Client: The surface this antibody Fv covers is a methionine-rich, largely helical patch beside a loop and strand bearing lysines. It belongs to a sterol-binding domain protein from Cytophagales.

The target sequence is: MTLQELTDNIRSRVANADSLDATAKLVTDQGVVFINAKQSPATVSNDDAPADCEMHVSVNDLEKMGTGDLNPMMAFMTGKLKVKGDMGVAMKLGQVMG

The starting Fv is: VH: QVQLQESGPGLVKPSETLSLTCTVSGFSINDDNMHWVRQAPGKGLEWLGVIALFGRTDYNTPFTSRLTISVDTSKNQFSLKLSSVTAADTAVYYCARAEIDTLDHWGQGTLVTVSS VL: EIVLTQSPDFQSVTPKEKVTITCRASQSVGDDLHWYQQKPDQSPKLLIKHASTLVSGIPSRFSGSGSGTDFTLTINSLEAEDAATYYCQQTDSLPFTFGQGTKLEIK

In silico complex, binder last:
């Protein structure tokens, strides 16, 4: 999965979600996905900016979590997922991403 | 520049609690998962446990009732307490930092001997 | 718990020869298999991460391969300073586990 494919998938999923009233970014090995969910519909870009929540994870591990091949709590405890900032935002975004 | 150093008593009596501290520099312990690993003399490496963001811990199965790993973020330290020790707990104890999921920096190790 | 079995336990080797050490996992670990070197009285040193990625500063004579359950560490043209004990480690799931180790000695 490429960064652009990941970005397109996220944009599609957040387009149908209620506002999270927050900003989040995914910092990956292939670049950044920035989510501005302070508005509806949320916007998604690849520009790097400060966010309420940062999530550090590889694109491959994100894909595994999306397919169910990697449990998010296990990713967290093994260090494959690092969260900085507002954990509540991370949890809400995880619900939207499925 | 990343440095880890174990400290604590080298000799512990049976049935007492083994207590060690790892002091780190060059990074914040809040940024990475921190691990303890031990090695009995002449034996292999044995993973003991991890402390992750927000103080969440997980321990290797044989140690779940005896092991506590904790963090003091104000001192950039994390610690290990192993209760009810026996001679089988004699080992070199290492603290280590994880880069993602690999242990890329290790302390020098400290030998703890359990003897009367 | 995932058991890692290394082979051989011990090998006496001649400098300049190619050395192969294997690690077999009791269930798939994907590419979450790493190799460490430990010399006497020293801390372990990470050599290979994620099955095949050479760590910065490690000589290019070291390489790793495999995925799933079968993994190999290769030293292409052994040097005297490579005499050590080598461990594989899996990080696919907790608890993290190490193989039992492979000790290499120089003939």
């Amino acid at each position: 999965m490429t960064l652009q494919e990941l970005t397109d998938n996220i944009r599609s999923r957040v387009a149908n979600a209620d506002s999270l009233d927050a900003t989040a970014k995914l910092v990956t090995d292939q670049g950044v996905v920035f989510i501005n969910a302070k508005q509806s519909p949320a916007t998604v870009s690849n520009d790097d900016a400060p966010a309420d929540c940062e999530m550090h994870v590889s694109v491959n591990d994100l894909e595994k979590m999306g397919t169910g091949d990697l449990n998010p709590m296990m990713a967290f405890m093994t260090g494959k997922l690092k969260v900085k900032g507002d954990m509540g935002v991370a949890m809400k975004l995880g619900q939207v991403m499925g | 520049q990343v440095q880890l150093q174990e400290s604590g008593p080298g000799l512990v009596k049976p049935s007492e609690t083994l207590s060690l501290t790892c002091t780190v520099s060059g990074f914040s312990i809040n940024d990475d998962n921190m691990h303890w690993v031990r090695q009995a003399p002449g034996k292999g490496l044995e993973w003991l446990g991890v402390i992750a963001l927000f103080g969440r811990t997980d321990y290797n199965t044989p140690f779940t009732s005896r092991l506590t790993i904790s963090v003091d973020t104000s001192k950039n330290q994390f610690s290990l307490k192993l209760s009810s020790v026996t001679a089988a707990d004699t080992a070199v104890y290492y603290c280590a930092r994880a880069e993602i999921d690999t242990l890329d920096h290790w302390g020098q190790g400290t030998l703890v001997t359990v003897s009367s | 718990e995932i058991v890692l079995t290394q082979s051989p336990d011990f090998q006496s080797v001649t400098p300049k020869e190619k050395v192969t050490i294997t690690c077999r996992a009791s269930q798939s670990v994907g590419d979450d298999l790493h190799w460490y070197q430990q010399k006497p009285d020293q801390s372990p040193k990470l050599l290979i991460k994620h099955a095949s990625t050479l760590v910065s500063g490690i000589p290019s004579r070291f390489s790793g391969s495999g995925s799933g359950t079968d993994f190999t560490l290769t030293i292409n043209s052994l040097e005297a300073e490579d005499a050590a004990t080598y461990y594989c480690q899996q990080t696919d799931s907790l608890p993290f586990t190490f193989g039992q180790g492979t000790k290499l000695e120089i003939k």

Consultant: All structures and binding effects here are a model's predictions, presumably sensible but never measured. Numbering runs sequentially along each chain. Residues marked heavy or light are the antibody's, and the rest are the target's.

Client: What happens in the first step, heavy Asp58Tyr with light Asp32Trp?

Consultant: Predicted binding is far weaker. Heavy Asp58 only grazes Met77, while light Asp32 forms a salt bridge with Lys80. The variant has no reliable pose. Trading that charge for a bulky ring is a plausible cause, but either substitution could contribute.

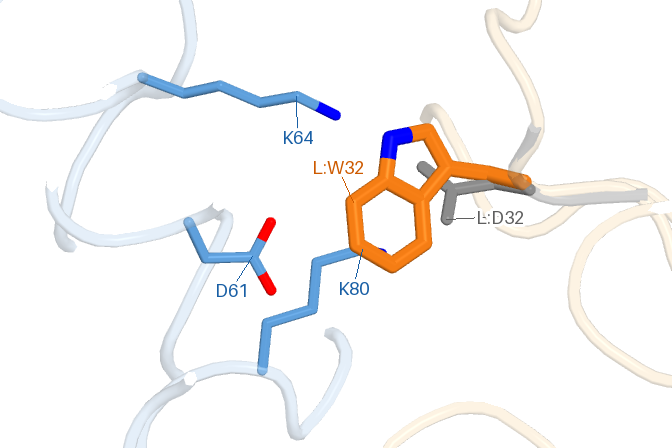
Light Asp32Trp is overlaid on the earlier pose, with the old side chain gray, the new one orange, and target Asp61, Lys64 and Lys80 blue. Dashes in these pictures mark polar contacts in a single prediction; some don't hold up in repeat predictions, and the text doesn't count them.

Client: And heavy Asp31Trp with heavy Asn33Leu?

Consultant: The pair ranks lower than the start. Heavy Asp31 brushes Lys82 and Lys84, and heavy Asn33 hydrogen-bonds to the backbone of Phe76 and Met77. Leucine's side chain cannot make those bonds, which may matter, though the new pose is uncertain and the two effects cannot be separated.

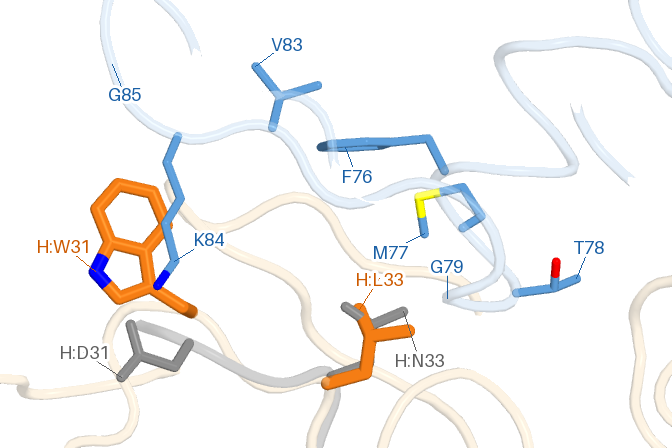
Heavy Asn33Leu and Asp31Trp are overlaid on the earlier pose near target Phe76, Met77 and Lys84.

Client: What does heavy Phe54Leu do?

Consultant: Computed binding stays about level. Phenylalanine rests against Met87, which the smaller leucine hardly reaches, and light Leu94 picks up contact with Thr78. The ring seems dispensable, but the start remains the running best.

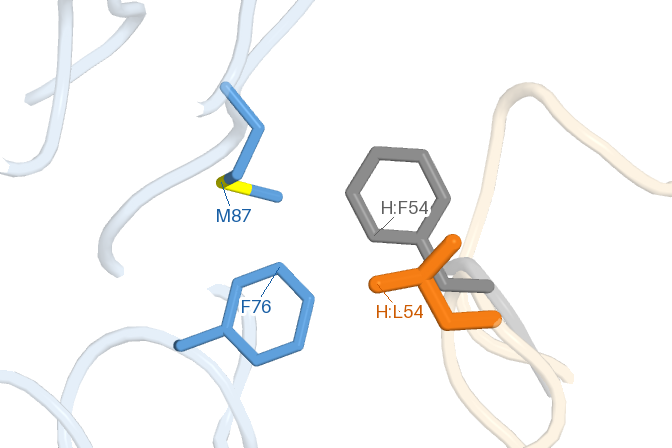
Heavy Phe54Leu is shown with target Phe76 and Met87.

Client: How about light Phe96Ile?

Consultant: It is predicted to destabilize the complex. This CDR-L3 ring lies against Thr78, and with isoleucine the model cannot place the antibody reliably. A smaller, branched side chain probably fills that space less well.

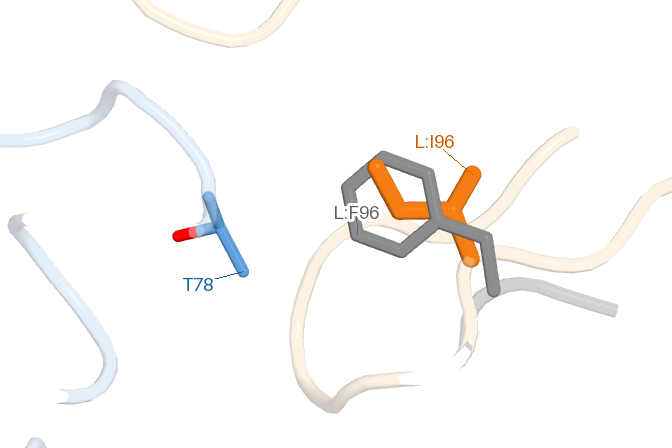
Light Phe96Ile is shown beside target Thr78.

Client: What about heavy Asn33Phe?

Consultant: Computed binding drops sharply. Phenylalanine lacks the amide that bonds to the backbone of Phe76 and Met77, and no dependable pose emerges. Together with the leucine variant, this suggests that this CDR-H1 position needs a compact hydrogen-bonding group.

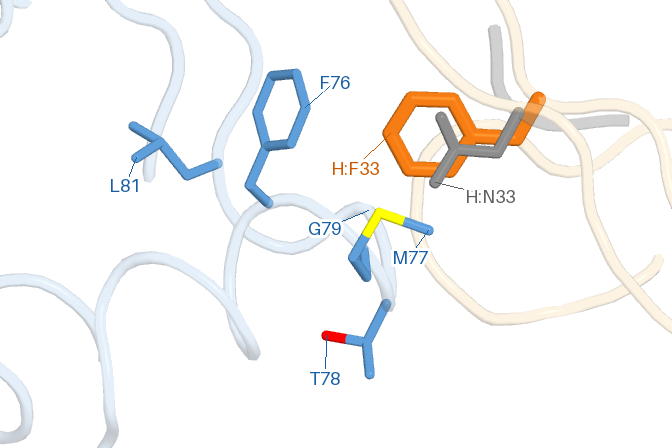
Heavy Asn33Phe is overlaid on the earlier pose near target Phe76, Met77 and Thr78.

Client: And heavy Phe54Met?

Consultant: It ranks about the same as the start and is not kept. Methionine preserves the packing against Met87, and light Leu94 again gains Thr78. This CDR-H2 position appears to accept several hydrophobic shapes.

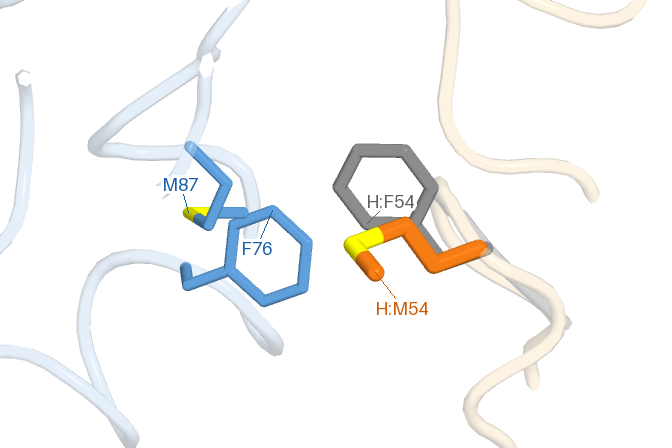
Heavy Phe54Met is shown with target Phe76 and Met87.

Client: How does light Leu94Val fare?

Consultant: By the model, it is far less likely to bind. Leucine in CDR-L3 nestles against Met74 and Met77. Valine is shorter and branches closer to the backbone, so it may not reach them, although its pose is too uncertain to tell.

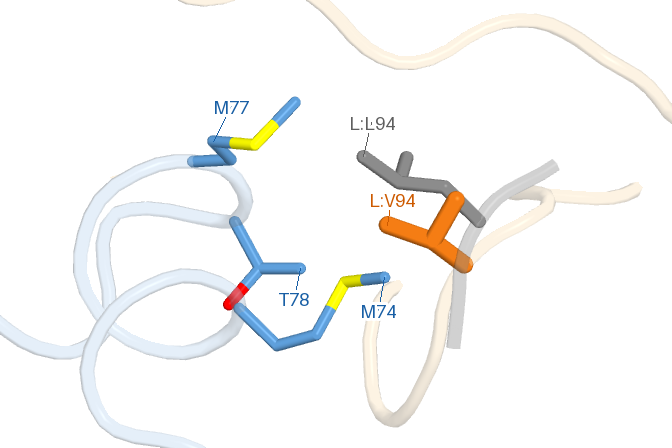
Light Leu94Val is shown with target Met74, Met77 and Thr78.

Client: What comes of heavy Ala52Tyr?

Consultant: That step ranks far lower. Alanine's methyl group sits against Met77, and the tyrosine variant finds no convincing placement. I infer that there is too little room for a large ring.

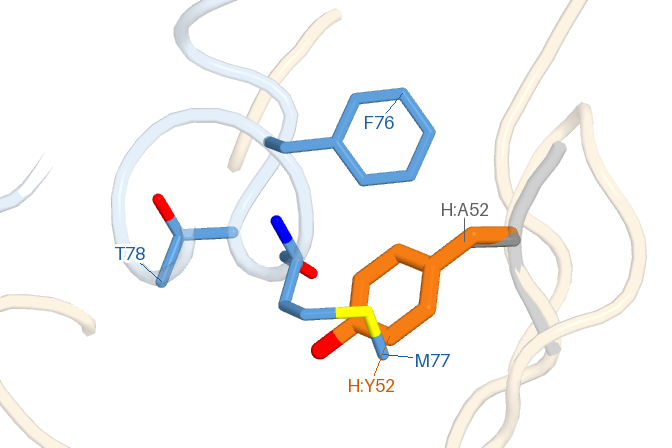
Heavy Ala52Tyr is overlaid on the earlier pose near target Phe76, Met77 and Thr78.

Client: And light Asp31Glu with light Asp32Gln?

Consultant: Together they are predicted to destabilize the complex greatly. In CDR-L1, light Asp31 has no steady partner, while light Asp32 pairs with Lys80, a salt bridge that neutral glutamine cannot form. The new pose is unresolved. Both variants lacking this charge rank far lower, which suggests it matters, though neither changes it alone.

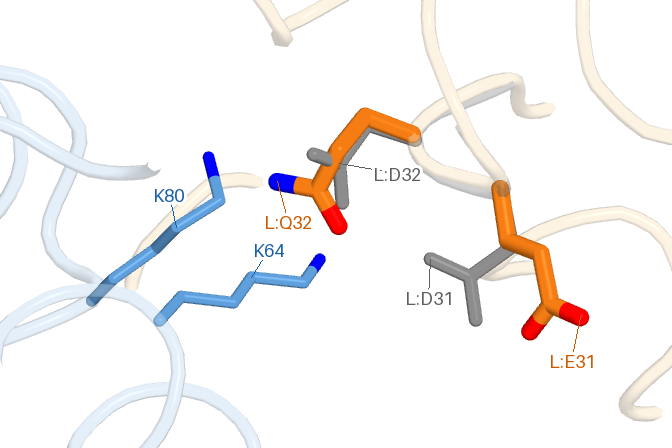
Light Asp32Gln and Asp31Glu are overlaid on the earlier pose near target Lys64 and Lys80.

Client: What does heavy Asp32Thr do?

Consultant: Predicted binding is essentially unchanged, so the start is still the running best. The salt bridge to Lys82 gives way to a glancing touch, heavy Asp101 loses its bridge to Lys80, and light Leu94 gains Thr78. Apparently some salt bridges contribute little, perhaps because water solvates those charges about as well.

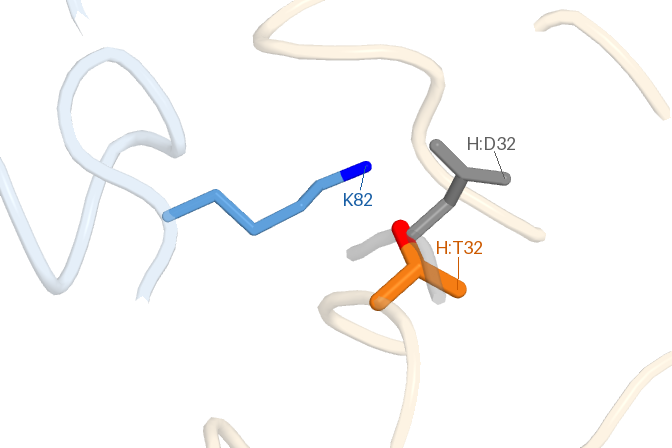
Heavy Asp32Thr is shown beside target Lys82.

Client: How about heavy Ile100Trp?

Consultant: Predicted binding is far stronger, and this becomes the running best. Isoleucine in CDR-H3 only skims Thr78, Gly79 and Lys80, whereas tryptophan lies against His56 and Lys82 on the target's strands. Heavy Asp101 also gains packing against Lys80, and light Leu94 against Thr78. The benefit could come from the new ring contacts, or from the loop settling better without isoleucine.

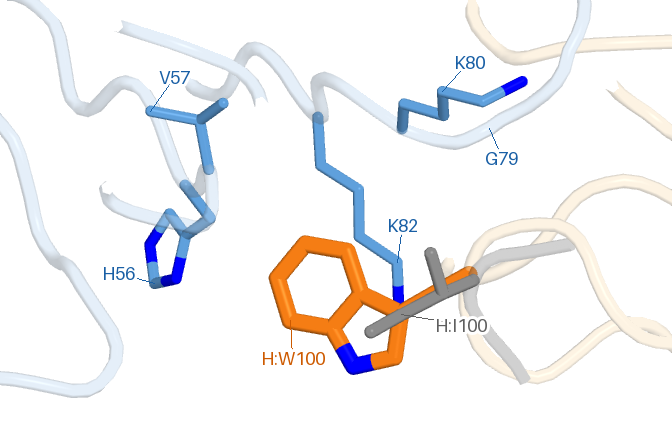
Heavy Ile100Trp is shown with target His56, Lys80 and Lys82.

Client: On that background, what about light Leu94Phe?

Consultant: Computed binding goes down steeply. Leucine now touches Met74, Met77 and Thr78, and phenylalanine leaves no trustworthy pose. Since both a smaller and a larger hydrophobic residue fare badly, the site seems to select for leucine's shape.

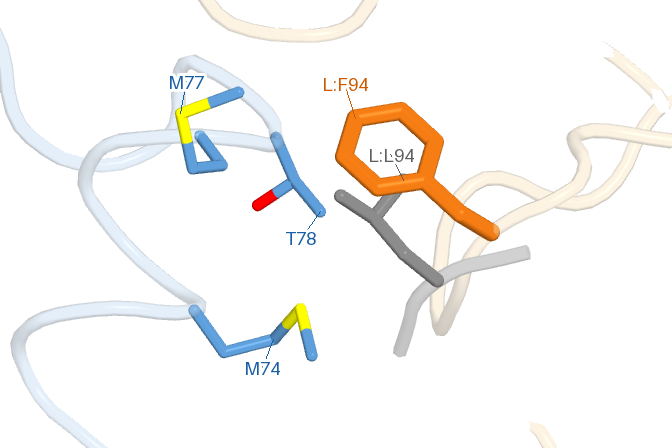
Light Leu94Phe is shown with target Met74, Met77 and Thr78.

Client: And heavy Leu53Thr?

Consultant: It ranks higher and is carried forward. Leucine in CDR-H2 presses against Phe76, while threonine only brushes Phe76 and Val83. The contacts do not explain the gain, though a smaller, more polar residue might sit more comfortably there.

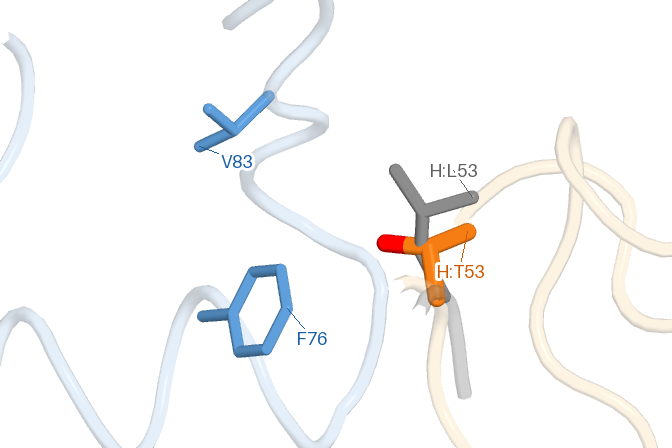
Heavy Leu53Thr is shown with target Phe76 and Val83.

Client: What happens with heavy Arg56Phe and light Thr91Ser?

Consultant: The pair is predicted to stabilize the complex, and both join the running best. Heavy Arg56 lies along Met73 and Met77, while phenylalanine contacts Phe76, Met77, Met87 and Met91, a nonpolar cluster that should suit a ring better than a charge. Light Ser91 keeps the backbone hydrogen bond to Lys80. A salt bridge that light Asp31 makes with Lys64 in the preceding design is lost. The ring is a plausible source of the gain, but this step does not isolate it.

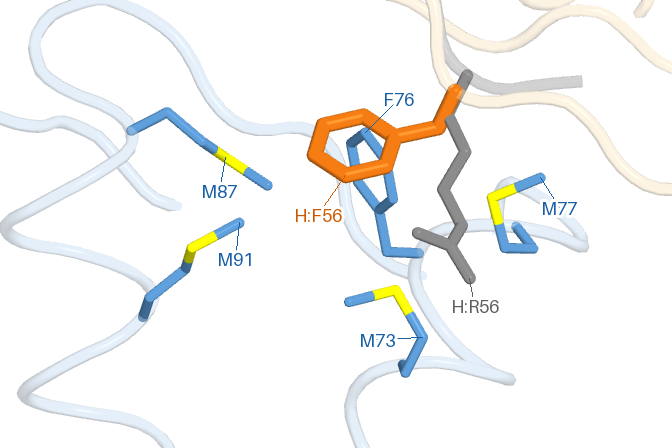
Heavy Arg56Phe is shown with target Met73, Phe76, Met77, Met87 and Met91.

Client: How does heavy Trp100Glu fare?

Consultant: By the model, it is about as likely to bind, and tryptophan stays. Packing against His56, Lys80 and Lys82 gives way to faint contact with Thr78 and Gly79. Heavy Phe56 loses Met87, while heavy Asp31 gains a backbone hydrogen bond to Lys82. So the ring is not essential in this background. The nearby lysines may favor glutamate, or the earlier gain may owe much to removing isoleucine.

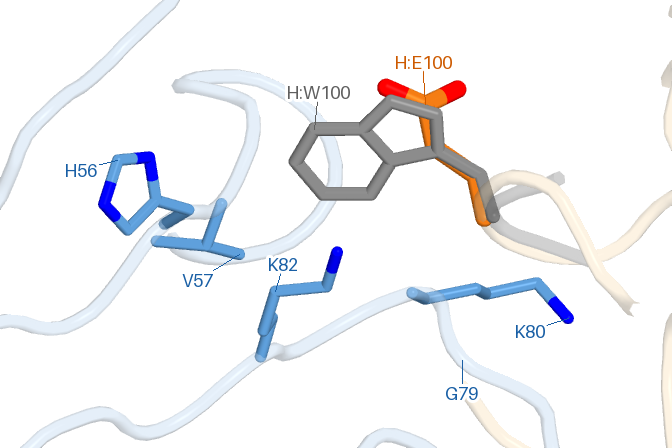
Heavy Trp100Glu is shown with target His56, Gly79, Lys80 and Lys82.

Client: And heavy Trp100Phe with light Ser91Thr?

Consultant: The ranking hardly moves, and neither is kept. Phenylalanine holds on to His56 and Lys82 and touches Gly79 in place of Lys80. Light Thr91 retains the backbone bond to Lys80, which plausibly depends little on the side chain. Heavy Phe56 loses Met87 and light Ser93 loses Met74, without evident net cost.

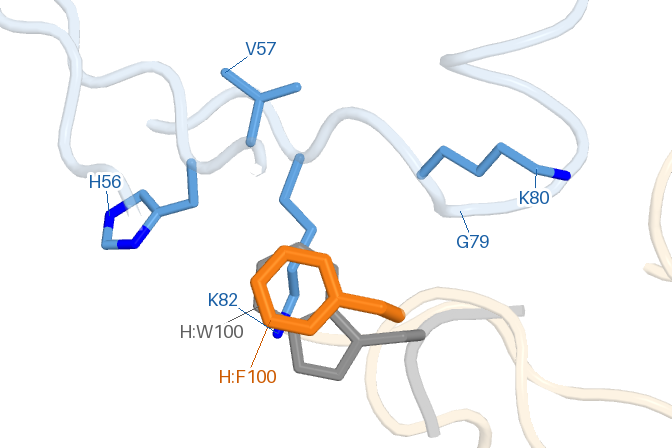
Heavy Trp100Phe is shown with target His56, Gly79, Lys80 and Lys82.

Client: Which design ranks highest overall?

Consultant: The one carrying heavy Leu53Thr, Arg56Phe and Ile100Trp with light Thr91Ser. It ranks far above the start, and its interface is predicted with confidence.

Its sequence is: VH: QVQLQESGPGLVKPSETLSLTCTVSGFSINDDNMHWVRQAPGKGLEWLGVIATFGFTDYNTPFTSRLTISVDTSKNQFSLKLSSVTAADTAVYYCARAEWDTLDHWGQGTLVTVSS VL: EIVLTQSPDFQSVTPKEKVTITCRASQSVGDDLHWYQQKPDQSPKLLIKHASTLVSGIPSRFSGSGSGTDFTLTINSLEAEDAATYYCQQSDSLPFTFGQGTKLEIK

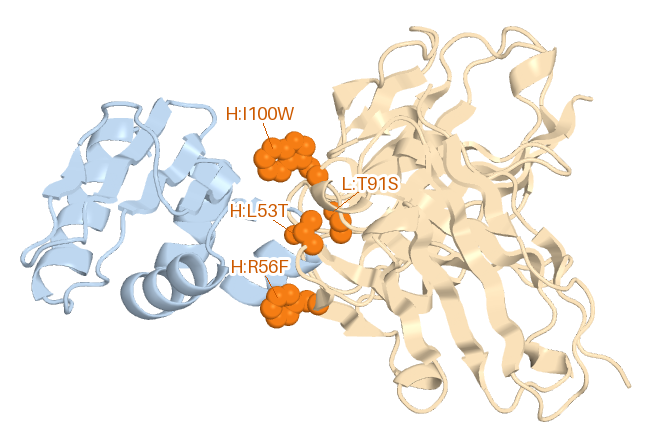
The final complex is shown with the target pale blue, the binder pale orange and the side chains that differ from the start as orange spheres.

Client: What does this target want from a binder?

Consultant: The predictions favor closely fitted nonpolar side chains over the helical patch: leucine at light 94 against Met74, Met77 and Thr78, phenylalanine at light 96 against Thr78, and a small alanine at heavy 52. They probably also favor phenylalanine at heavy 56, reaching toward Met87 and Met91. The polar anchors appear to be heavy Asn33, on the backbone of Phe76 and Met77, and light Asp32, on Lys80, although the latter rests on paired substitutions.

Threonine is preferred to leucine at heavy 53. At heavy 100, tryptophan ranks far above isoleucine, yet glutamate and phenylalanine variants keep pace in the later background. Heavy 32, heavy 54 and probably light 91 allow some variation. The predictions argue against bulky rings at heavy 33 or 52, against shrinking or enlarging light Leu94, against trimming light Phe96, and against removing the charge of light Asp32.